Mutating a Helical Minibinder Against a Gcp-like Protein

The starting design was a 67-residue minibinder directed at a Gcp-like domain-containing protein from a Kiritimatiellia bacterium. All structures and effects described here were computed, with predicted complexes judged at their interface, and none was measured.

Target: MKTLYLERSVSSARDGGWVEDIDVSDVELIVVGTGPGSFAGVRAAIAFAQGCSVGNGCEVLALPSPCAIAGEMGFSPSEAYPEGEILAVVGDARRGKRWICIFSGKRGPVEVFQVSQGEVEGAVPKGAKVVSPDDARLAQELKEAFGKNYLGLKSPTSEGLRLYAQSDSSALLSDVRPIYLNPAVRD

Starting design: MSEERREVLNELREKFIKAVVKIARNAESDEEMDAAFDKIEEAYPALLEDPDEEAIQAMEKVVDSLQ

Here is the predicted structure of the unmutated complex.
């Protein structure tokens, strides 16, 4: 099975973002990162995957883009998952909000939830390692909240998306739309 | 599927991909990009599972307008 992995949720140079002459006639599956992140970048990746699927039986599936970070860092579900370790990916949801995605080795669909800026520390399990694709904007805040557990910048990549998808195919979703952040339901 | 229908879908696929790449590279604003992808998103579901001629023509109109 030939599979294509598309991840475009982070800012990149416009002329570095697209592969024009790829032969997709033998691709049977496309896995797309759905954000959070650049809404325009995510929509373009989804539309590209949908275009590739026309008339050739190719399936399009989705993963949240923070899964790519977990995949590259070794936090995807596996027999070798480091017992007791937690990774939290935190990003800028704009307007005083932050999104959070937590990885603990559990299989199945991955959720991304949103909190107010002041609630980030309380929403992340104690002892978790913390990274952010939005380090440039969030570094001071996350260092203050997490100290040495804040590990800095990590960005989702197509390779990380591949690693996560291959580690846990049960996380793949058929609903291929940009992630719409829901308010966190916390009391 | 007939050979004629297969050729029509292959041509649509090529136009569709070119339109997406052009939008991603050349849109001057987020509003322009969103408007283009709104049209694609509206027309795409009818192309799933053995699209009829109306579905193919609807997407052809969208994709051609974005070239």
């Amino acid at each position: 099975m030939k599979t294509l992995y598309l991840e475009r949720s982070v800012s990149s140079a416009r002329d570095g973002g697209w592969v024009e002459d790829i032969d997709v006639s033998d691709v049977e599956l496309i896995v797309v990162g759905t954000g959070p992140g650049s809404f325009a970048g995510v929509r373009a990746a989804i539309a590209f995957a949908q275009g590739c699927s026309v008339g050739n039986g190719c399936e399009v599936l989705a993963l949240p883009s923070p899964c790519a970070i977990a995949g590259e860092m070794g936090f995807s579900p596996s027999e070798a998952y480091p017992e007791g370790e937690i990774l939290a990916v935190v990003g800028d949801a704009r307007r005083g909000k932050r999104w959070i995605c937590i990885f603990s080795g559990k299989r199945g669909p991955v959720e991304v939830f949103q909190v107010s800026q002041g609630e980030v520390e309380g929403a992340v399990p104690k002892g978790a390692k913390v990274v952010s694709p939005d380090d440039a904007r969030l570094a001071q805040e996350l260092k203050e909240a997490f100290g040495k557990n804040y590990l800095g910048l990590k960005s989702p990549t197509s390779e990380g998306l591949r690693l996560y998808a291959q580690s846990d195919s049960s996380a793949l979703l058929s609903d291929v739309r940009p992630i719409y952040l829901n308010p966190a339901v916390r009391d | 599927m007939s050979e004629e229908r297969r050729e029509v879908l292959n041509e649509l696929r090529e136009k569709f991909i070119k339109a997406v790449v052009k939008i991603a590279r050349n849109a001057e604003s987020d509003e322009e990009m969103d408007a283009a992808f709104d049209k694609i998103e509206e027309a795409y579901p009818a192309l799933l599972e053995d699209p009829d001629e109306e579905a193919i023509q609807a997407m052809e109109k969208v994709v051609d307008s974005l070239q």

Two binder helices lay against the target's helical stretch from F39 to G55. The first presented L9, L12, R13, F16, I17 and V20 to it, while V21, A24 and R25 reached the target's loop residues W18 and E20. The second contributed M33, F37 and Y44, along with salt bridges from D34, D38 and E41 to target R43. Each mutant was compared with the parent sequence, meaning the best design up to that point.

R13N replaced an arginine that lay against target C52 and V54 and hydrogen-bonded to the V54 backbone. There was reason to expect much weaker binding. The mutant could not be placed reliably on the target, perhaps because a short polar amide suited this largely nonpolar patch poorly.

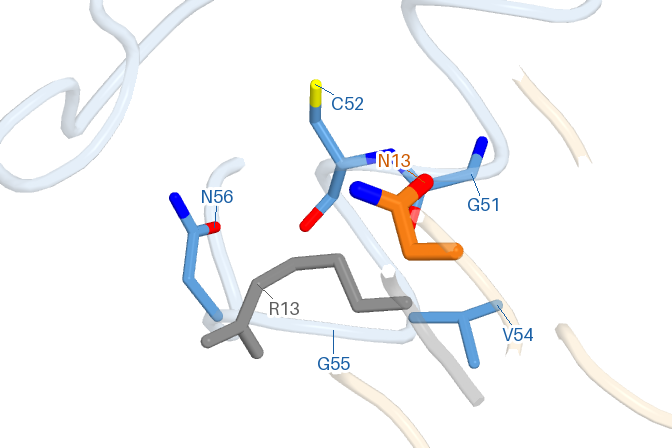
R13N near target C52, V54 and G55, with the old side chain in gray, the new one in orange and target residues in blue. Here and below, any dashes link polar atoms that lie close in one sampled model; only those that persist from model to model count as bonds in the text.

Y44E changed a tyrosine that rested on target Q50 and hydrogen-bonded to S53. With it introduced, predicted affinity fell sharply. No dependable binding arrangement emerged. Glutamate probably could not replace the ring's broad surface, and it brought a charge that is costly to bury.

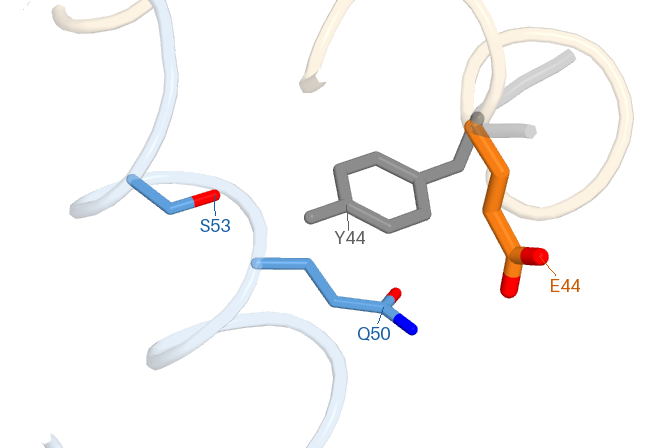
Y44E near target Q50 and S53, with the mutant overlaid on the parent's pose.

A24L enlarged an alanine that touched target W18. Predicted affinity decreased relative to the parent sequence. The leucine met target G16, V19 and A44 instead, while binder V21 lost target F48 and binder M33 lost target A40. Leucine may have been too long to fit without disturbing its neighbors.

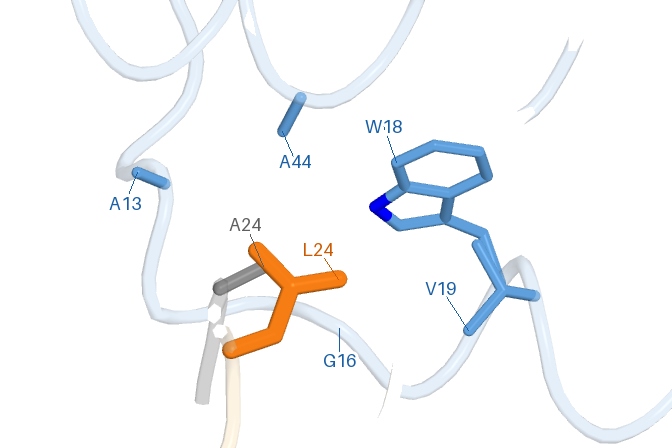
A24L among target G16, W18, V19 and A44.

F16N removed a ring that covered target Q50, G51 and V54. Binding was expected to be far weaker. Asparagine only grazed target A47 and G51, and binder L9, R13 and I17 also lost contacts. Glycine leaves an open patch on a helix, which a large ring can presumably fill better than a small amide.

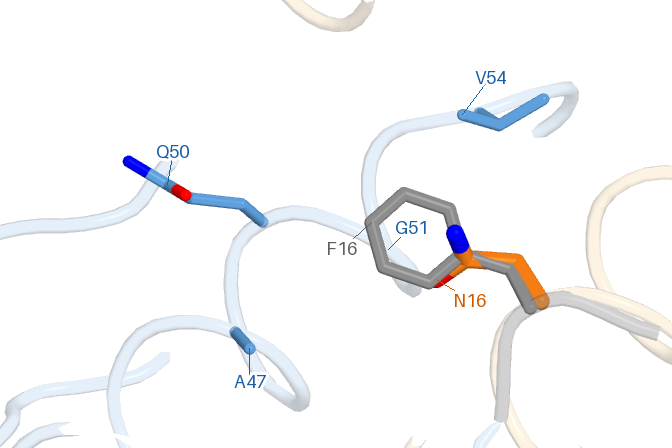
F16N near target A47, Q50, G51 and V54.

One mutant combined L9K, E41M and D52S. L9 had touched target G55, E41 had paired with target R43, and D52 lay in a binder loop without steady target contact. With these mutations, predicted affinity dropped steeply. The lysine and methionine only brushed the target, the salt bridge was gone, and binder R13 and F16 lost their hold on target V54 and Q50, respectively. The individual effects could not be separated.

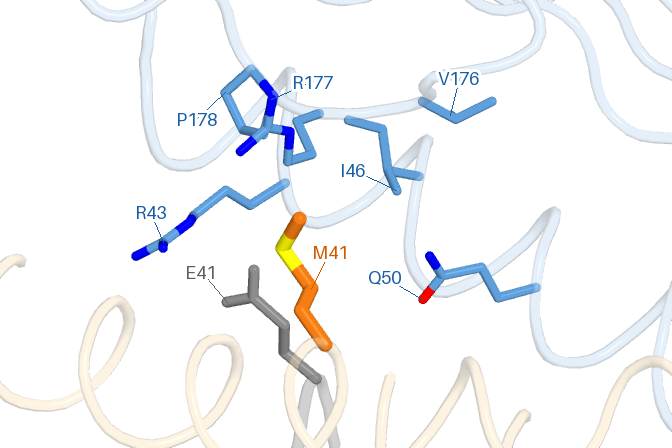
E41M near target R43, I46 and Q50.

I17P, V20I and R25K altered residues that contacted, in turn, target F48, G51 and C52; target A47 and F48; and target E20. Modelled affinity was far below that of the parent sequence. I20 kept its partners and K25 kept the salt bridge, but P17 retained only target F48. Proline, which interrupts a helix's backbone hydrogen bonds, was a plausible but unproven cause.

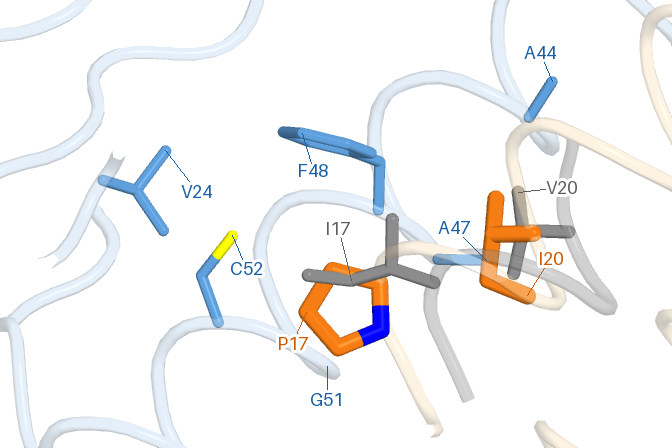
I17P and V20I beside target A47, F48, G51 and C52.

R13G removed the side chain that lay on target C52 and V54. There was reason to expect stronger binding, and this mutant became the parent sequence. Glycine made only glancing contact with target G51, V54 and G55, but binder R6 gained a hydrogen bond to the G55 backbone, and binder V21 and Y44 reached target V19 and V54. The L9 packing and Y44 hydrogen bond were lost. Arginine's contacts were evidently dispensable, and having no side chain may have let the helix settle where asparagine could not.

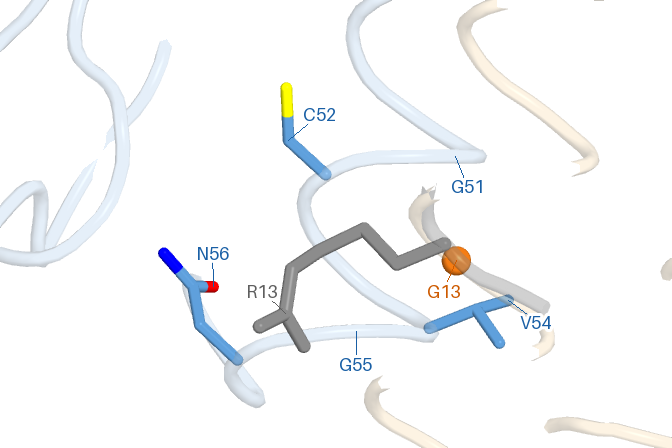
R13G near target G51, C52, V54 and G55.

L9K, I17P and P45A were applied together. L9 now only skimmed target V54 and G55, I17 lay on target F48, G51 and C52, and P45 had no steady partner. Predicted affinity fell sharply. The mutated positions kept their contacts, but the R6 hydrogen bond and the contact of F16 with target Q50 disappeared. Strain from proline or the added charge could have been responsible.

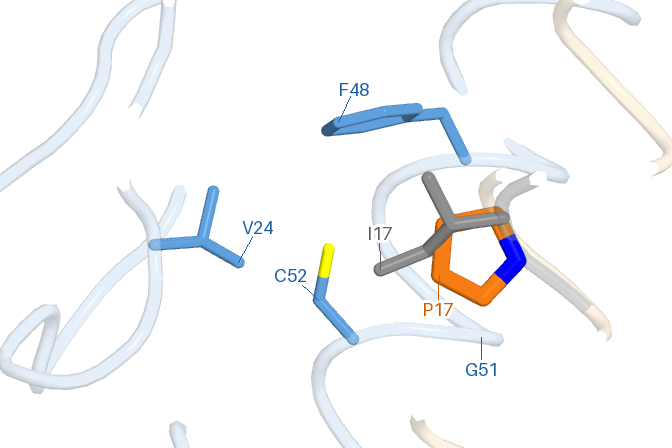
I17P near target F48, G51 and C52.

F16N was tested on the glycine-bearing parent, whose ring still covered target Q50, G51 and V54. Computed affinity decreased greatly. Asparagine held only target G51, and new contacts from binder D34 and Y44 apparently could not make up for the uncovered surface.

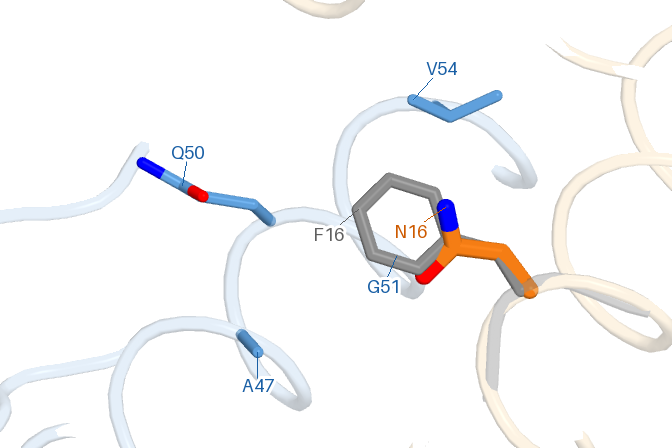
F16N beside target Q50, G51 and V54.

L9K, E32D and Y44E changed a leucine that grazed target V54 and G55, a glutamate without steady contact, and a tyrosine lying on target Q50 and V54. Much weaker binding was expected. The complex could not be modelled with confidence, as with Y44E alone, although the other mutations may have contributed.

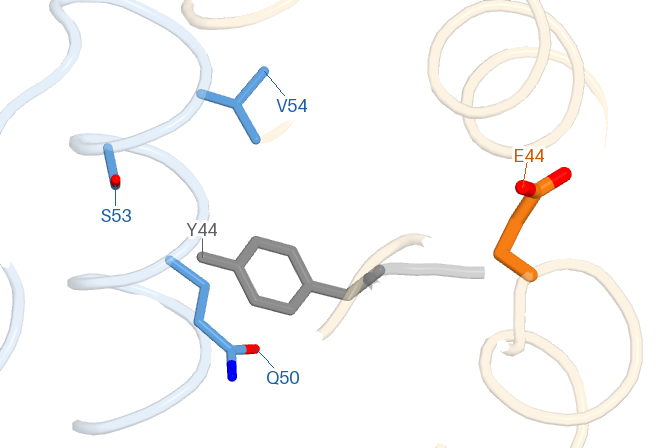
Y44E near target Q50, S53 and V54, with the mutant superimposed on the parent's pose.

A24V, F37L and L48I formed another mutant. A24 by now only brushed target A13 through G16 and A44, F37 lay on target R43, A44 and A47, and L48 had no steady partner. With these introduced, predicted affinity rose, and all three passed into the parent sequence. V24 packed against target W18, L37 kept target R43 and A44, and binder D30 reached target A40, though Y44 lost target V54. Valine may have fitted a space too short for leucine, but no single mutation could be credited.

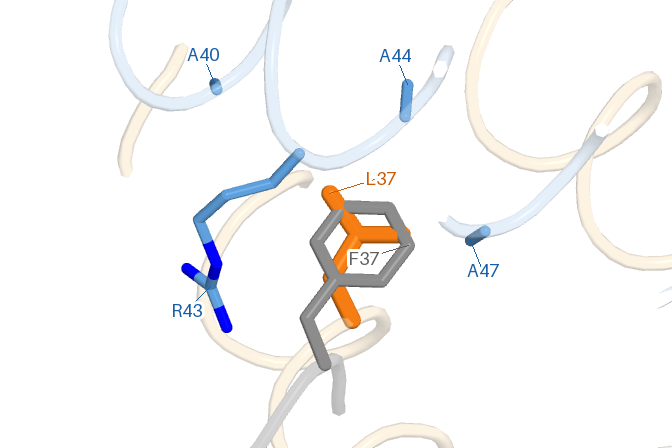
F37L near target A40, R43, A44 and A47.

In this parent, F16N replaced a ring spanning target A47, Q50, G51 and V54. Predicted affinity decreased markedly. Again asparagine held only target G51, and binder D30 lost target A40. The same result on different backgrounds suggested that the ring's coverage mattered in itself.

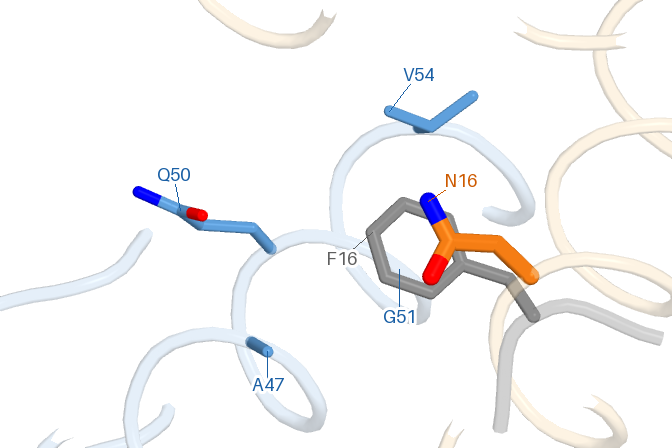
F16N against target A47, Q50, G51 and V54.

L37E put an acid in place of the leucine on target R43 and A44. There was reason to expect far weaker binding, and no reliable placement was found. Despite the nearby arginine, this position probably needed nonpolar packing, which both phenylalanine and leucine had supplied.

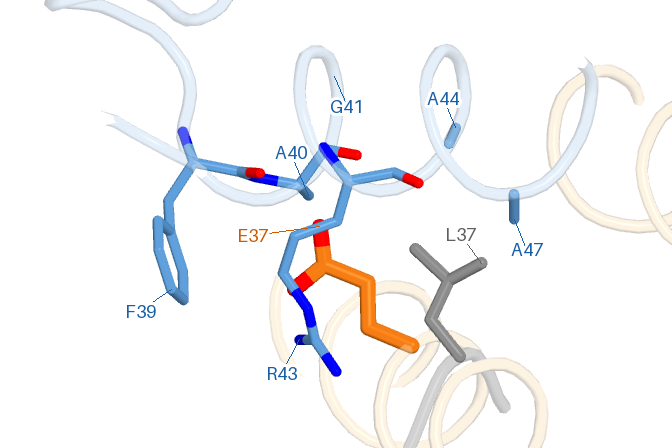
L37E near target A40, R43 and A44, with the mutant overlaid on the parent's pose.

I17P, D34V and Y44E changed the isoleucine on target F48, G51 and C52, an aspartate that touched target A40 and paired with R43, and the tyrosine on target Q50. Modelled affinity fell steeply, and the binder's position was left uncertain. Y44E alone had done as much earlier, so the cost of removing the salt bridge remained unknown.

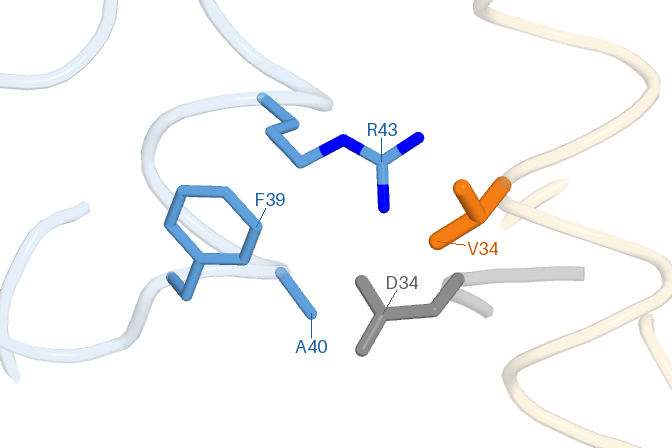
D34V near target F39, A40 and R43, with the mutant superimposed on the parent's pose.

L9K was then made alone, at a leucine in light contact with target V54 and G55. Predicted affinity was far lower than the parent's. Lysine grazed the same residues, and binder F16 lost target Q50. These small contact changes did not explain so large an effect, but L9K may have weighed on the earlier combinations containing it.

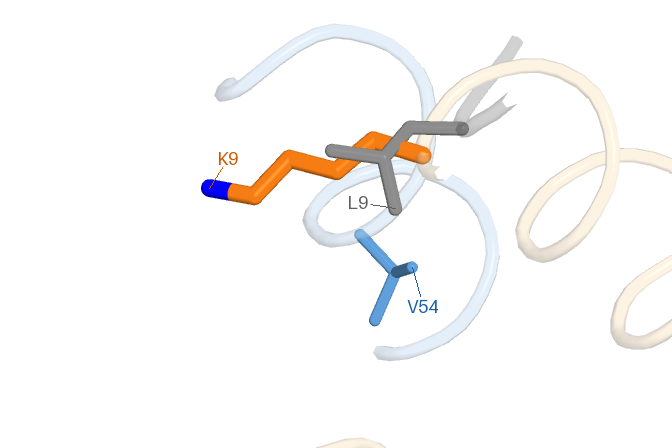
L9K beside target V54.

L12K, G13D and V20K placed charges where leucine had touched target V54, glycine had skimmed target G51, V54 and G55, and valine had rested on target A47 and F48. Binding was expected to weaken greatly. The binder shifted: K12 and D13 had no steady partners, K20 hydrogen-bonded to target Q50, and F16 lost target Q50, G51 and V54. Together, the charges probably drove this face off its nonpolar seat.

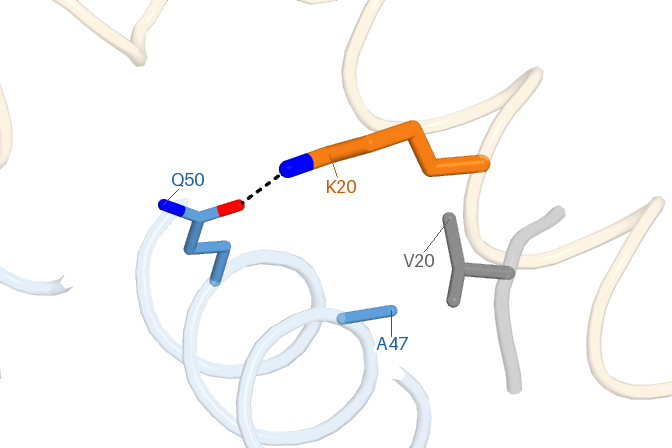
V20K near target A47 and Q50, with the parent overlaid on the mutant's pose.

V8S, V24L and E41M altered a valine without steady contact, the valine on target W18, and a glutamate paired with target R43. With these introduced, computed affinity fell sharply. L24 left W18 for target G16 and A44, echoing A24L, while M41 lay on target R43 and I46 without a salt bridge. Either change could have contributed, and an effect of V8S could not be excluded.

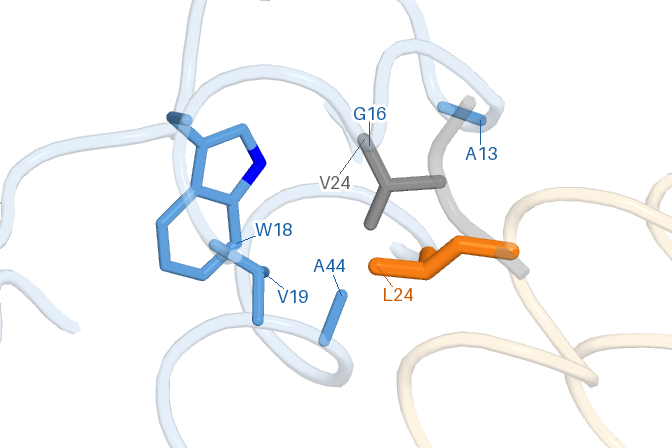
V24L among target G16, W18, V19 and A44.

N10K changed an asparagine that only brushed target G55. Predicted affinity was about the same, and the parent sequence was kept. Lysine made the same faint contact and binder V24 gained target A13, suggesting that position 10 was peripheral enough to tolerate a charge.

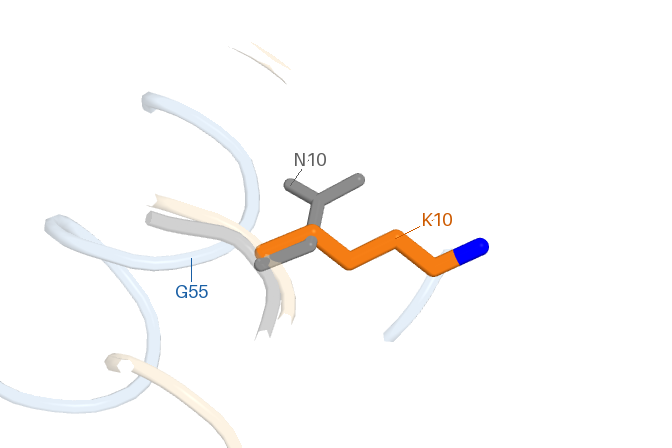
N10K beside target G55.

The best design overall carried R13G, A24V, F37L and L48I. Its interface was modelled with confidence, and its predicted binding was far better than that of the starting design.

Final design: MSEERREVLNELGEKFIKAVVKIVRNAESDEEMDAALDKIEEAYPALIEDPDEEAIQAMEKVVDSLQ

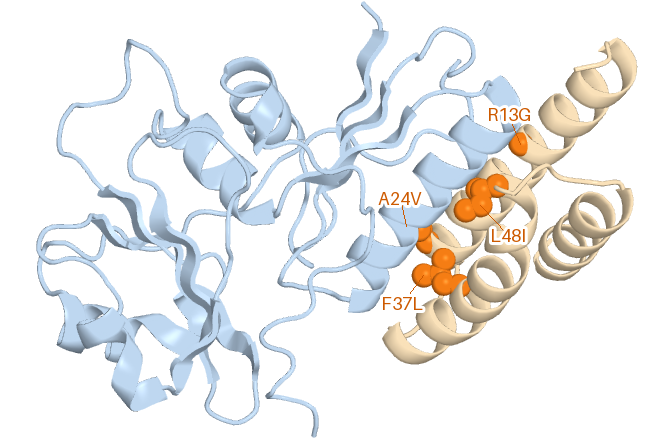
The final complex, with the target in pale blue, the binder in pale orange and side chains that differ from the start as orange spheres.

For this target, the predictions favored a nonpolar face over the helical stretch from A47 to V54. Binder F16 supplied a large ring over target G51, flanked by aliphatic L12, I17, V20 and V21, and glycine was preferred to arginine or asparagine at binder position 13. Valine at binder position 24 reached target W18, whereas leucine did not. On the second helix, the favored designs kept a hydrophobic residue at 37 and tyrosine at 44. Binder D34, D38 and E41 paired with target R43, and binder R25 with target E20, although no salt bridge was tested in isolation. The predictions argued against lysine at binder position 9, asparagine at 13 or 16, leucine at 24 and glutamate at 37 or 44. On evidence from combined mutations only, they also disfavored proline at 17 and charges at 12, 13 and 20.